The target was a thioredoxin domain-containing protein from Pedobacter.

Target sequence: MLCLNFEANSQEIKPLKLGQKIPMAILQQTMPQLTGNSLKPDSLTLATYKGKFIILDFWATWCSSCIYQFAKLENLQQRYQDQIKILLINAVYTKDTPQRMYGILSGEKAPFIKSSLPSVYNDTVLSKLFPHAYLPHYVWLGPKGEFLALTNTDMLNEQTIKSVLEAYKQDETATAKLLKQNKL

Starting minibinder sequence: MDEEIRDYLRRLRQMAEMLEEHIEAVEDLKKNGDGNSSLAKIFEKFIEPMLKSMSKIARKIIRVLRR

Here is the predicted structure of the unmutated complex.
């Protein structure tokens, strides 16, 4: 049998459409990350946040409007930490380095203030899955990895979060009712 | 053109692109018989706030022009 291992030649990431789920392989992928607390190498996996809504915030160190929003995002993360996870995503196209990102996220230099939000760096995957022409760019994922929304900064607010949580909760209640009906 | 207005117009174009994607997502679900799903309801919940946000930006253009 001549096995040419064709599967090794075609790892291509196709953009997701609203309503589709992130592939399991991507949810389980280890991604490099840092916070304003340390430059020491660290990583995250999206699957860690299964069951929460995930808000991806695509940013760059040269995007002042991105950085301006970090205080609002910190507040929302704190208030909704049981239901949402906000992740900053810095992709390879930004040409940023972990050192430049830390310079902003650590808040050690004026005018920056410290951010506790984790940021992926050197991303080559999420930026292809969710292509965008503008920064900041926000992607909302559901608890099962569903691509729920694209938003601007104005819609990234408590009212919108509450509305989405309520709509999802209503769906979970309907599912639980069906499961009870099927019990003997 | 005033640079502030140019920025507001850019933001309106970005919002229009996002609105189009959400409307298409709702239409796709309806085409597949899923128009009453929780996902369709979630997509629809973003449409009105997007329109309201665009209206706020448009009013900012008027404010700049009145200076």

All structures and binding effects described here were predicted from computer models, and none was measured.

The first mutant carried the binder edits E21I and D28Y, which were predicted to leave the interface about as strong as in the starting design, the initial baseline. Both positions lay in helix 1. Glutamate 21 had only grazed target L18 and L150, whereas isoleucine settled against both leucines. The match was chemically sensible but brought no evident gain, and position 28 made no steady contact as either residue. Neither edit was kept.

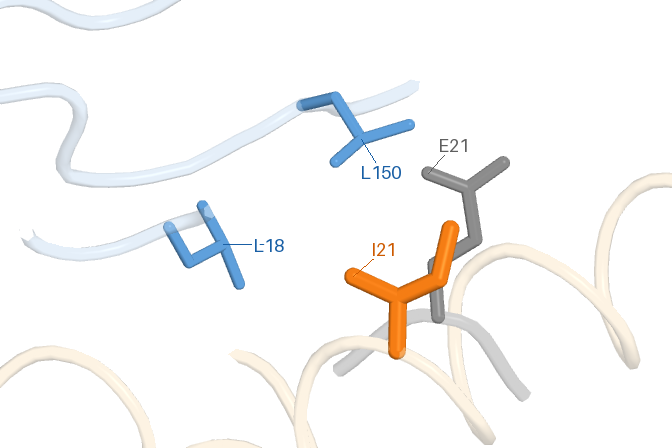
Binder edit E21I beside target L18 and L150, with the old side chain gray, the new one orange and target residues blue. Dashes in these pictures mark polar contacts in a single prediction; some don't hold up in repeat predictions, and the text doesn't count them.

The next mutant combined S38P and F43Y in helix 2. Of the two designs, the baseline was the better predicted binder, and it was retained. Serine 38 had hydrogen-bonded to target D171; proline stayed in contact but had no donor to offer. Tyrosine 43 kept the phenylalanine's contacts with target L18 and L148 and bonded to the backbone of G19. The cost may have come from proline's rigid backbone or from a hydroxyl entering a greasy patch.

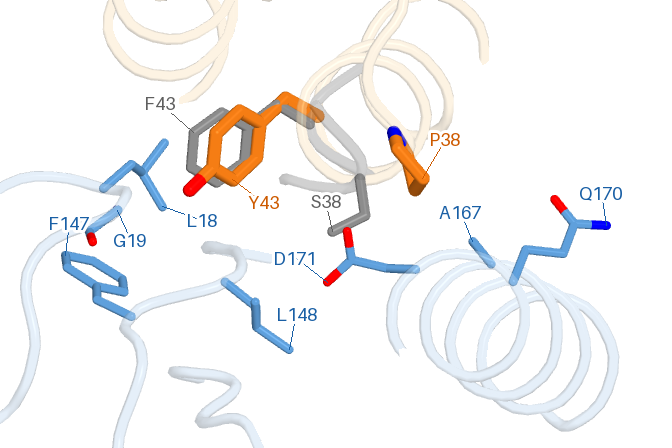
Binder edits F43Y and S38P with target L18, G19, F147, L148, A167, Q170 and D171.

With E21R, F46W and S53D, predicted affinity fell far below the baseline's, and the mutant was discarded. It could not be placed reliably on the target, so there were no new contacts to interpret. In the baseline, binder F46 had nestled among target W140, A149, T151, T160 and V164, and binder S53 had hydrogen-bonded to target D154. An aspartate facing D154 might have been repelled, but the contribution of each edit was unknown.

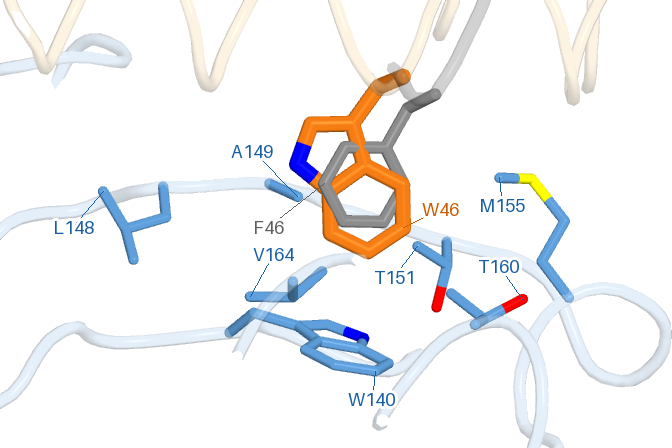
Binder edit F46W with target W140, L148, A149, T151, M155, T160 and V164.

For the D28E and I42Y mutant, binding was expected to be weaker than the baseline's. Position 28 again stayed clear of the target. Isoleucine 42 had rested on target L148, and tyrosine added a bond to that residue's backbone while reaching V164 and A167. However, binder F46, a helical turn away, lost touch with target W140 and T160. The rigid ring may have crowded its neighbor, and the edits were dropped despite the wider reach.

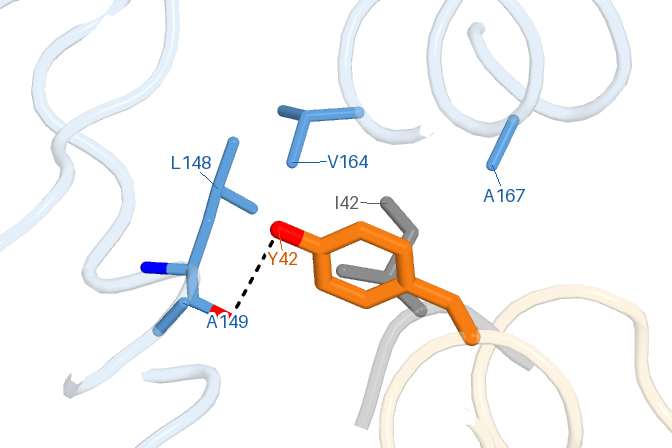
Binder edit I42Y with target L148, A149, V164 and A167.

Together, M15Q, S38T and M50I seemed to leave predicted affinity intact. Glutamine 15 added a hydrogen bond to target N152, which methionine had merely touched. Threonine 38 preserved the hydroxyl that bonded to target D171, and isoleucine 50 took over methionine's nonpolar contact with target M155. Elsewhere, binder K45 gained a bond to target S163, while binder S53 lost its bond to D154 and binder F46 left W140. These exchanges apparently balanced, and the baseline stood.

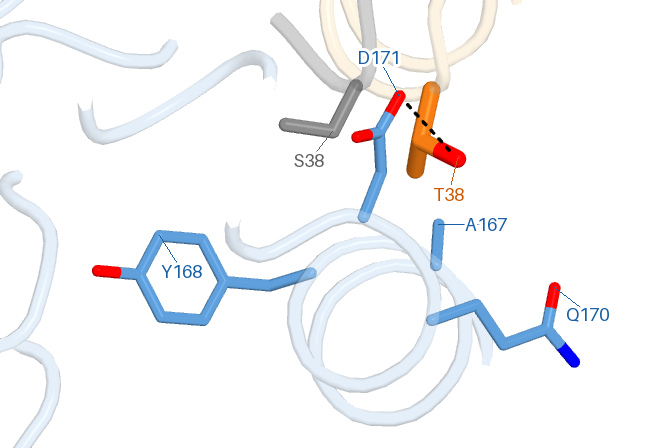
Binder edit S38T with target A167, Y168, Q170 and D171.

The model suggested that E17D, I42M and M50I left the strength of the interface much as it was. Position 17 had no steady partner before or after, and isoleucine 50 again met target M155. Flexible methionine 42 extended beyond target L148 to A167 and Y168. Binder R13 and Q14 gained hydrogen bonds, but binder S38 lost its bond to target D171 and F46 again left W140. These two losses were therefore tolerable in this setting, although the mutant was not adopted.

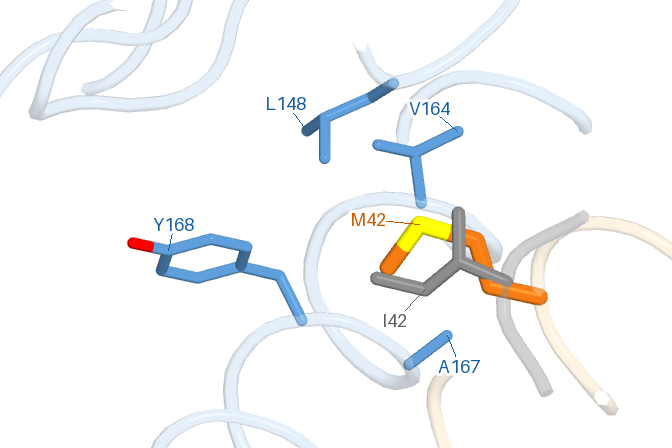
Binder edit I42M with target L148, V164, A167 and Y168.

Between the baseline and the mutant bearing Q14E, E21K and L39Y, neither emerged as the better predicted binder. Glutamate 14 lay against target Y134 as glutamine had, and lysine 21 leaned on target L150. Leucine 39 had only brushed target G19 and L148, whereas the larger tyrosine lay across E146 and L148. Tolerance of such changes in charge and size suggested that these positions were peripheral. The baseline was unchanged.

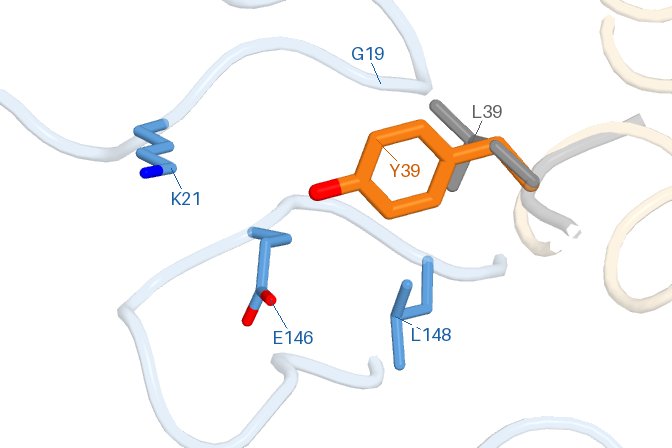
Binder edit L39Y with target G19, K21, E146 and L148.

The predicted affinity of the M18I and F46W mutant was about the same as the baseline's. Isoleucine 18 kept methionine's contacts with target L150 and T151 and added N152. Tryptophan 46 retained all of phenylalanine's partners and also reached target M155. Target D154 gained a salt bridge from binder R11 but lost its bond to binder S53. The edits were not kept, but the pocket could evidently hold a larger ring, so F46W alone was unlikely to explain the earlier collapse.

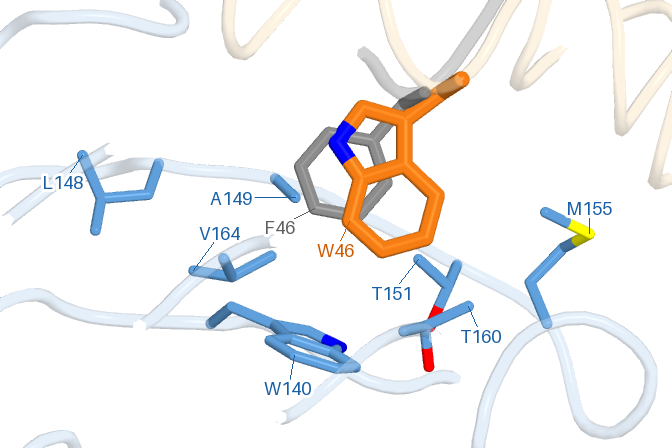
Binder edit F46W with target W140, L148, A149, T151, M155, T160 and V164.

For the mutant with L39H, F43H and F46H, the expectation was weaker binding than the baseline's. Histidine 39 met target G19 and E146, and histidine 43 bonded to the backbone of target L148 in place of phenylalanine's nonpolar contact there. Histidine 46 held on to only A149 and V164 in the target pocket. Smaller, more polar rings probably covered this hydrophobic surface less well, and new polar contacts from binder R11 and Q14 did not compensate. The mutant was set aside.

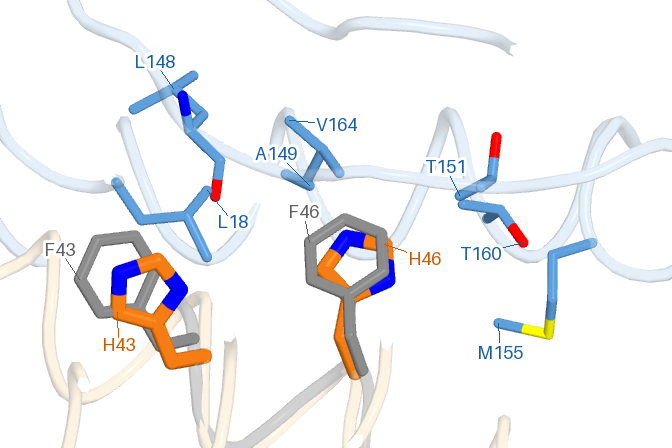
Binder edits F46H and F43H with target L18, L148, A149, T151, M155, T160 and V164.

The combination of M15H, P49L and S53A seemed to enhance predicted affinity greatly. Proline 49 had touched only target M155; leucine also reached T160 and S163, and restored a backbone NH that probably steadied helix 2. Alanine 53 gave up serine's bond to target D154, but histidine 15 shifted from methionine's contact at N152 to bond with D154 and rest against M155.

The surroundings adjusted too. Binder R11 formed a salt bridge with target D154, binder Q14 bonded to N152, and binder H22 moved its hydrogen bond from the backbone of L150 to that of L148. No edit could be credited alone, and all three were carried forward in the new baseline.

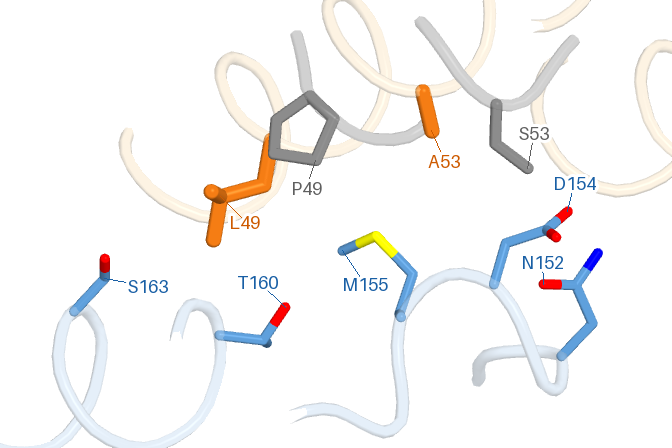
Binder edits P49L and S53A with target N152, D154, M155, T160 and S163.

According to the model, M18I, A25S and F43R weakened the interface relative to this new baseline. Isoleucine 18 spread from target L150 to T151 and N152, and serine 25 kept alanine's contact with target L18. Arginine 43, however, only skimmed the target L18, G19 and L148 patch that phenylalanine had covered. Since M18I had been tolerated earlier, a charged group on this nonpolar patch was the likeliest cause. The edits were dropped.

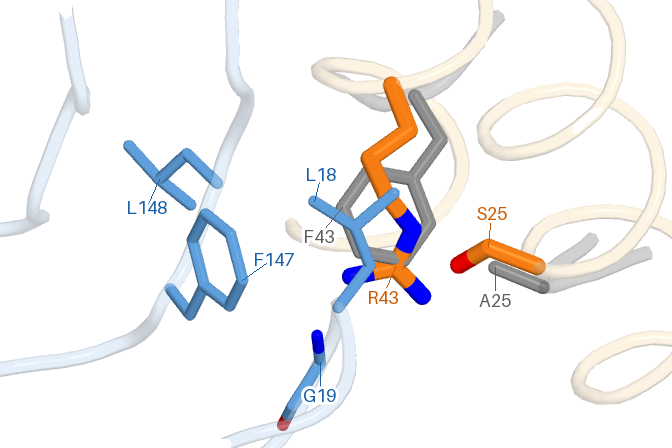
Binder edits F43R and A25S with target L18, G19, F147 and L148.

Set against a mutant carrying R11Q, F43P and F46V, the baseline was by far the better predicted binder and remained in place. Glutamine 11 could not sustain arginine's salt bridge to target D154. Proline 43 made no steady contact and may have distorted the helix, while valine 46 seemed too short to fill the phenylalanine's pocket. Binder Q14 and H15 also lost their bonds to target N152 and D154, so both the hydrophobic center and its polar edge had eroded.

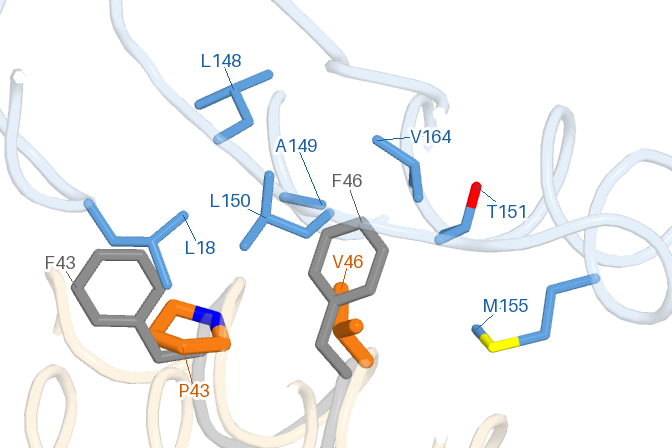
Binder edits F46V and F43P with target L18, L148, A149, L150, T151, M155 and V164.

With E21I, I42K and F46M, affinity appeared in the model to match the baseline's. Isoleucine 21 again met target L18 and L150. Lysine 42 left target L148 but stayed against Y168 and formed a salt bridge with D171. Methionine 46 kept target L148 and A149 while losing W140 and V164. A long nonpolar side chain thus seemed an adequate substitute for the ring, perhaps helped by the other edits. None was carried forward.

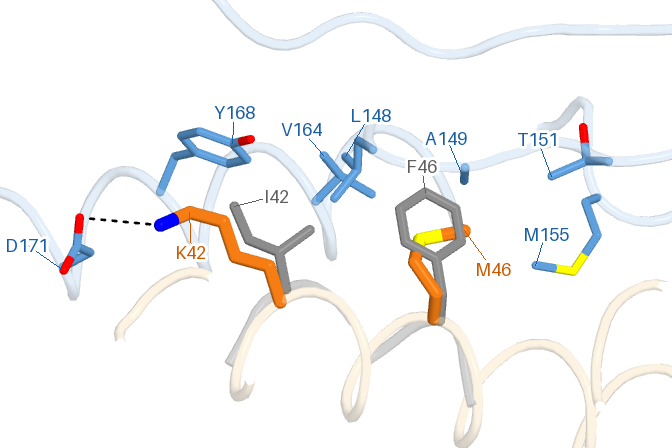
Binder edits F46M and I42K with target L148, A149, T151, M155, V164, Y168 and D171.

For the M18E and M50I mutant, binding was expected to be on par with the baseline's. Glutamate 18 still lay against target L150 and added a hydrogen bond to the backbone of N152, which may have offset the cost of bringing a charge there. Isoleucine 50 once more stood in for methionine against target M155, while binder H15 shifted its packing from M155 to D154. The baseline was kept.

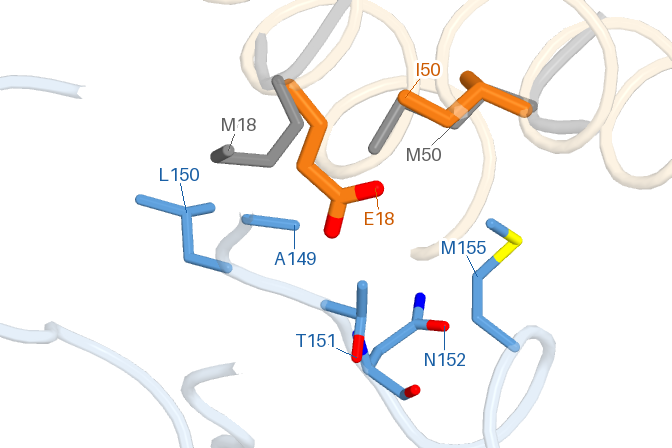
Binder edits M18E and M50I with target A149, L150, T151, N152 and M155.

The pair S38T and L39T seemed to leave predicted affinity unchanged. Threonine 38 kept the side-chain bond to target D171 and touched Y168, although the backbone bond that serine made to D171 in this baseline disappeared. Threonine 39 lost leucine's contact with target G19, a further sign that this position contributed little. Neither edit was adopted.

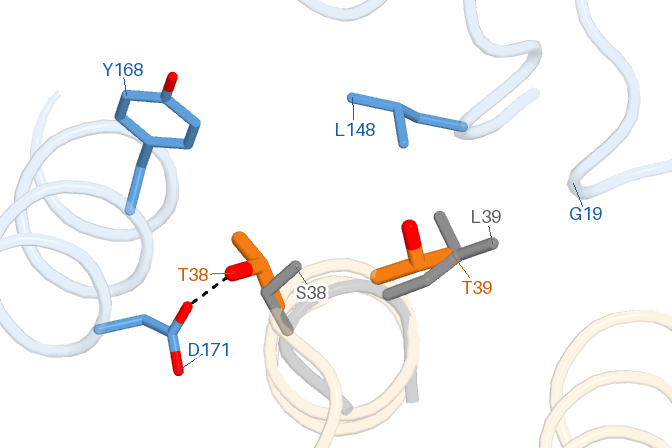
Binder edits S38T and L39T with target G19, L148, Y168 and D171.

The model indicated that H22W, S38Y and I42F weakened the interface. Tryptophan 22 reproduced histidine's contacts with target L18 and A149 and its bond to the L148 backbone. Tyrosine 38 touched target D171 but made none of serine's hydrogen bonds. Phenylalanine 42 added target F53 and A167 to isoleucine's partners, L148 and Y168. The lost bonds or the combined bulk might have been responsible, but the contacts did not settle the matter. The baseline stood.

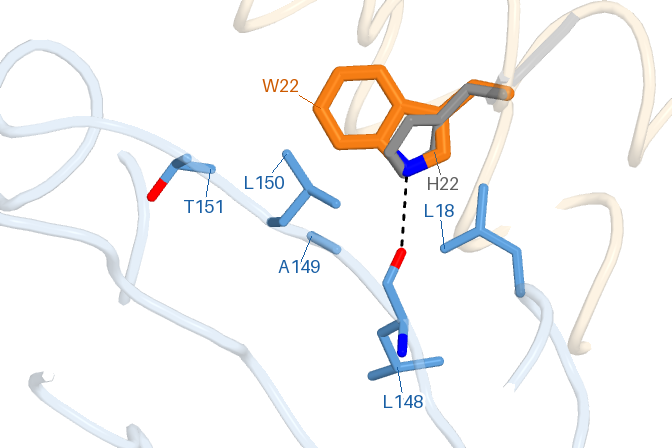
Binder edit H22W with target L18, L148, A149, L150 and T151.

Between the baseline and the M18H and I42M mutant, the better predicted binder was the mutant, and both edits were kept. Histidine 18 held methionine's contact with target L150 and added T151. Methionine 42 reached target F53 and A167 as well as L148 and Y168, as phenylalanine had, but with a flexible chain that may have fitted more easily. Binder E21 also settled against target L150. Because I42M had earlier appeared in a neutral mutant, the gain may have depended on M18H or on the edits already adopted.

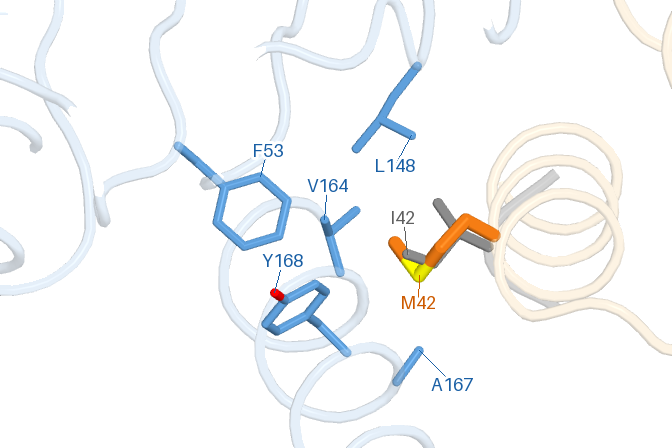
Binder edit I42M with target F53, L148, V164, A167 and Y168.

This mutant was the best design overall. It carried M15H, M18H, I42M, P49L and S53A, had a confidently modelled interface, and was predicted to bind far better than the starting design.

Final sequence: MDEEIRDYLRRLRQHAEHLEEHIEAVEDLKKNGDGNSSLAKMFEKFIELMLKAMSKIARKIIRVLRR

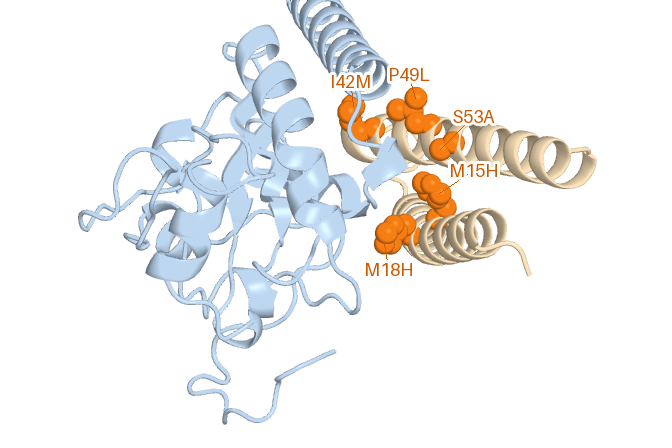
The final complex, with the target pale blue, the binder pale orange and side chains that differ from the start as orange spheres.

For this target, the predictions favored a hydrophobic center supplied mainly by binder helix 2. They favored phenylalanine at 43 against target L18 and L148, and a large nonpolar residue at 46 near target W140, A149 and V164, where tryptophan and methionine could be tolerated. The best design flanked these with methionine at 42 toward target F53, A167 and Y168, and leucine at 49 across target M155, T160 and S163. Either methionine or isoleucine served at 50.

Around that center, the favored arrangement placed binder R11, Q14 and H15 at target N152 and D154, binder H18 on target L150 and T151, and binder H22 at the backbone of target L148. Serine or threonine at 38 suited target D171, while binder position 53 needed no hydrogen bond and positions 21 and 39 were permissive.

The predictions argued against replacing binder F43, putting small or polar residues at 46, aromatic rings at 42 or aspartate at 53, and introducing proline into helix 2. Each of these was tested only alongside other edits, so the cautions remained inferences. Added contacts alone often brought no predicted gain.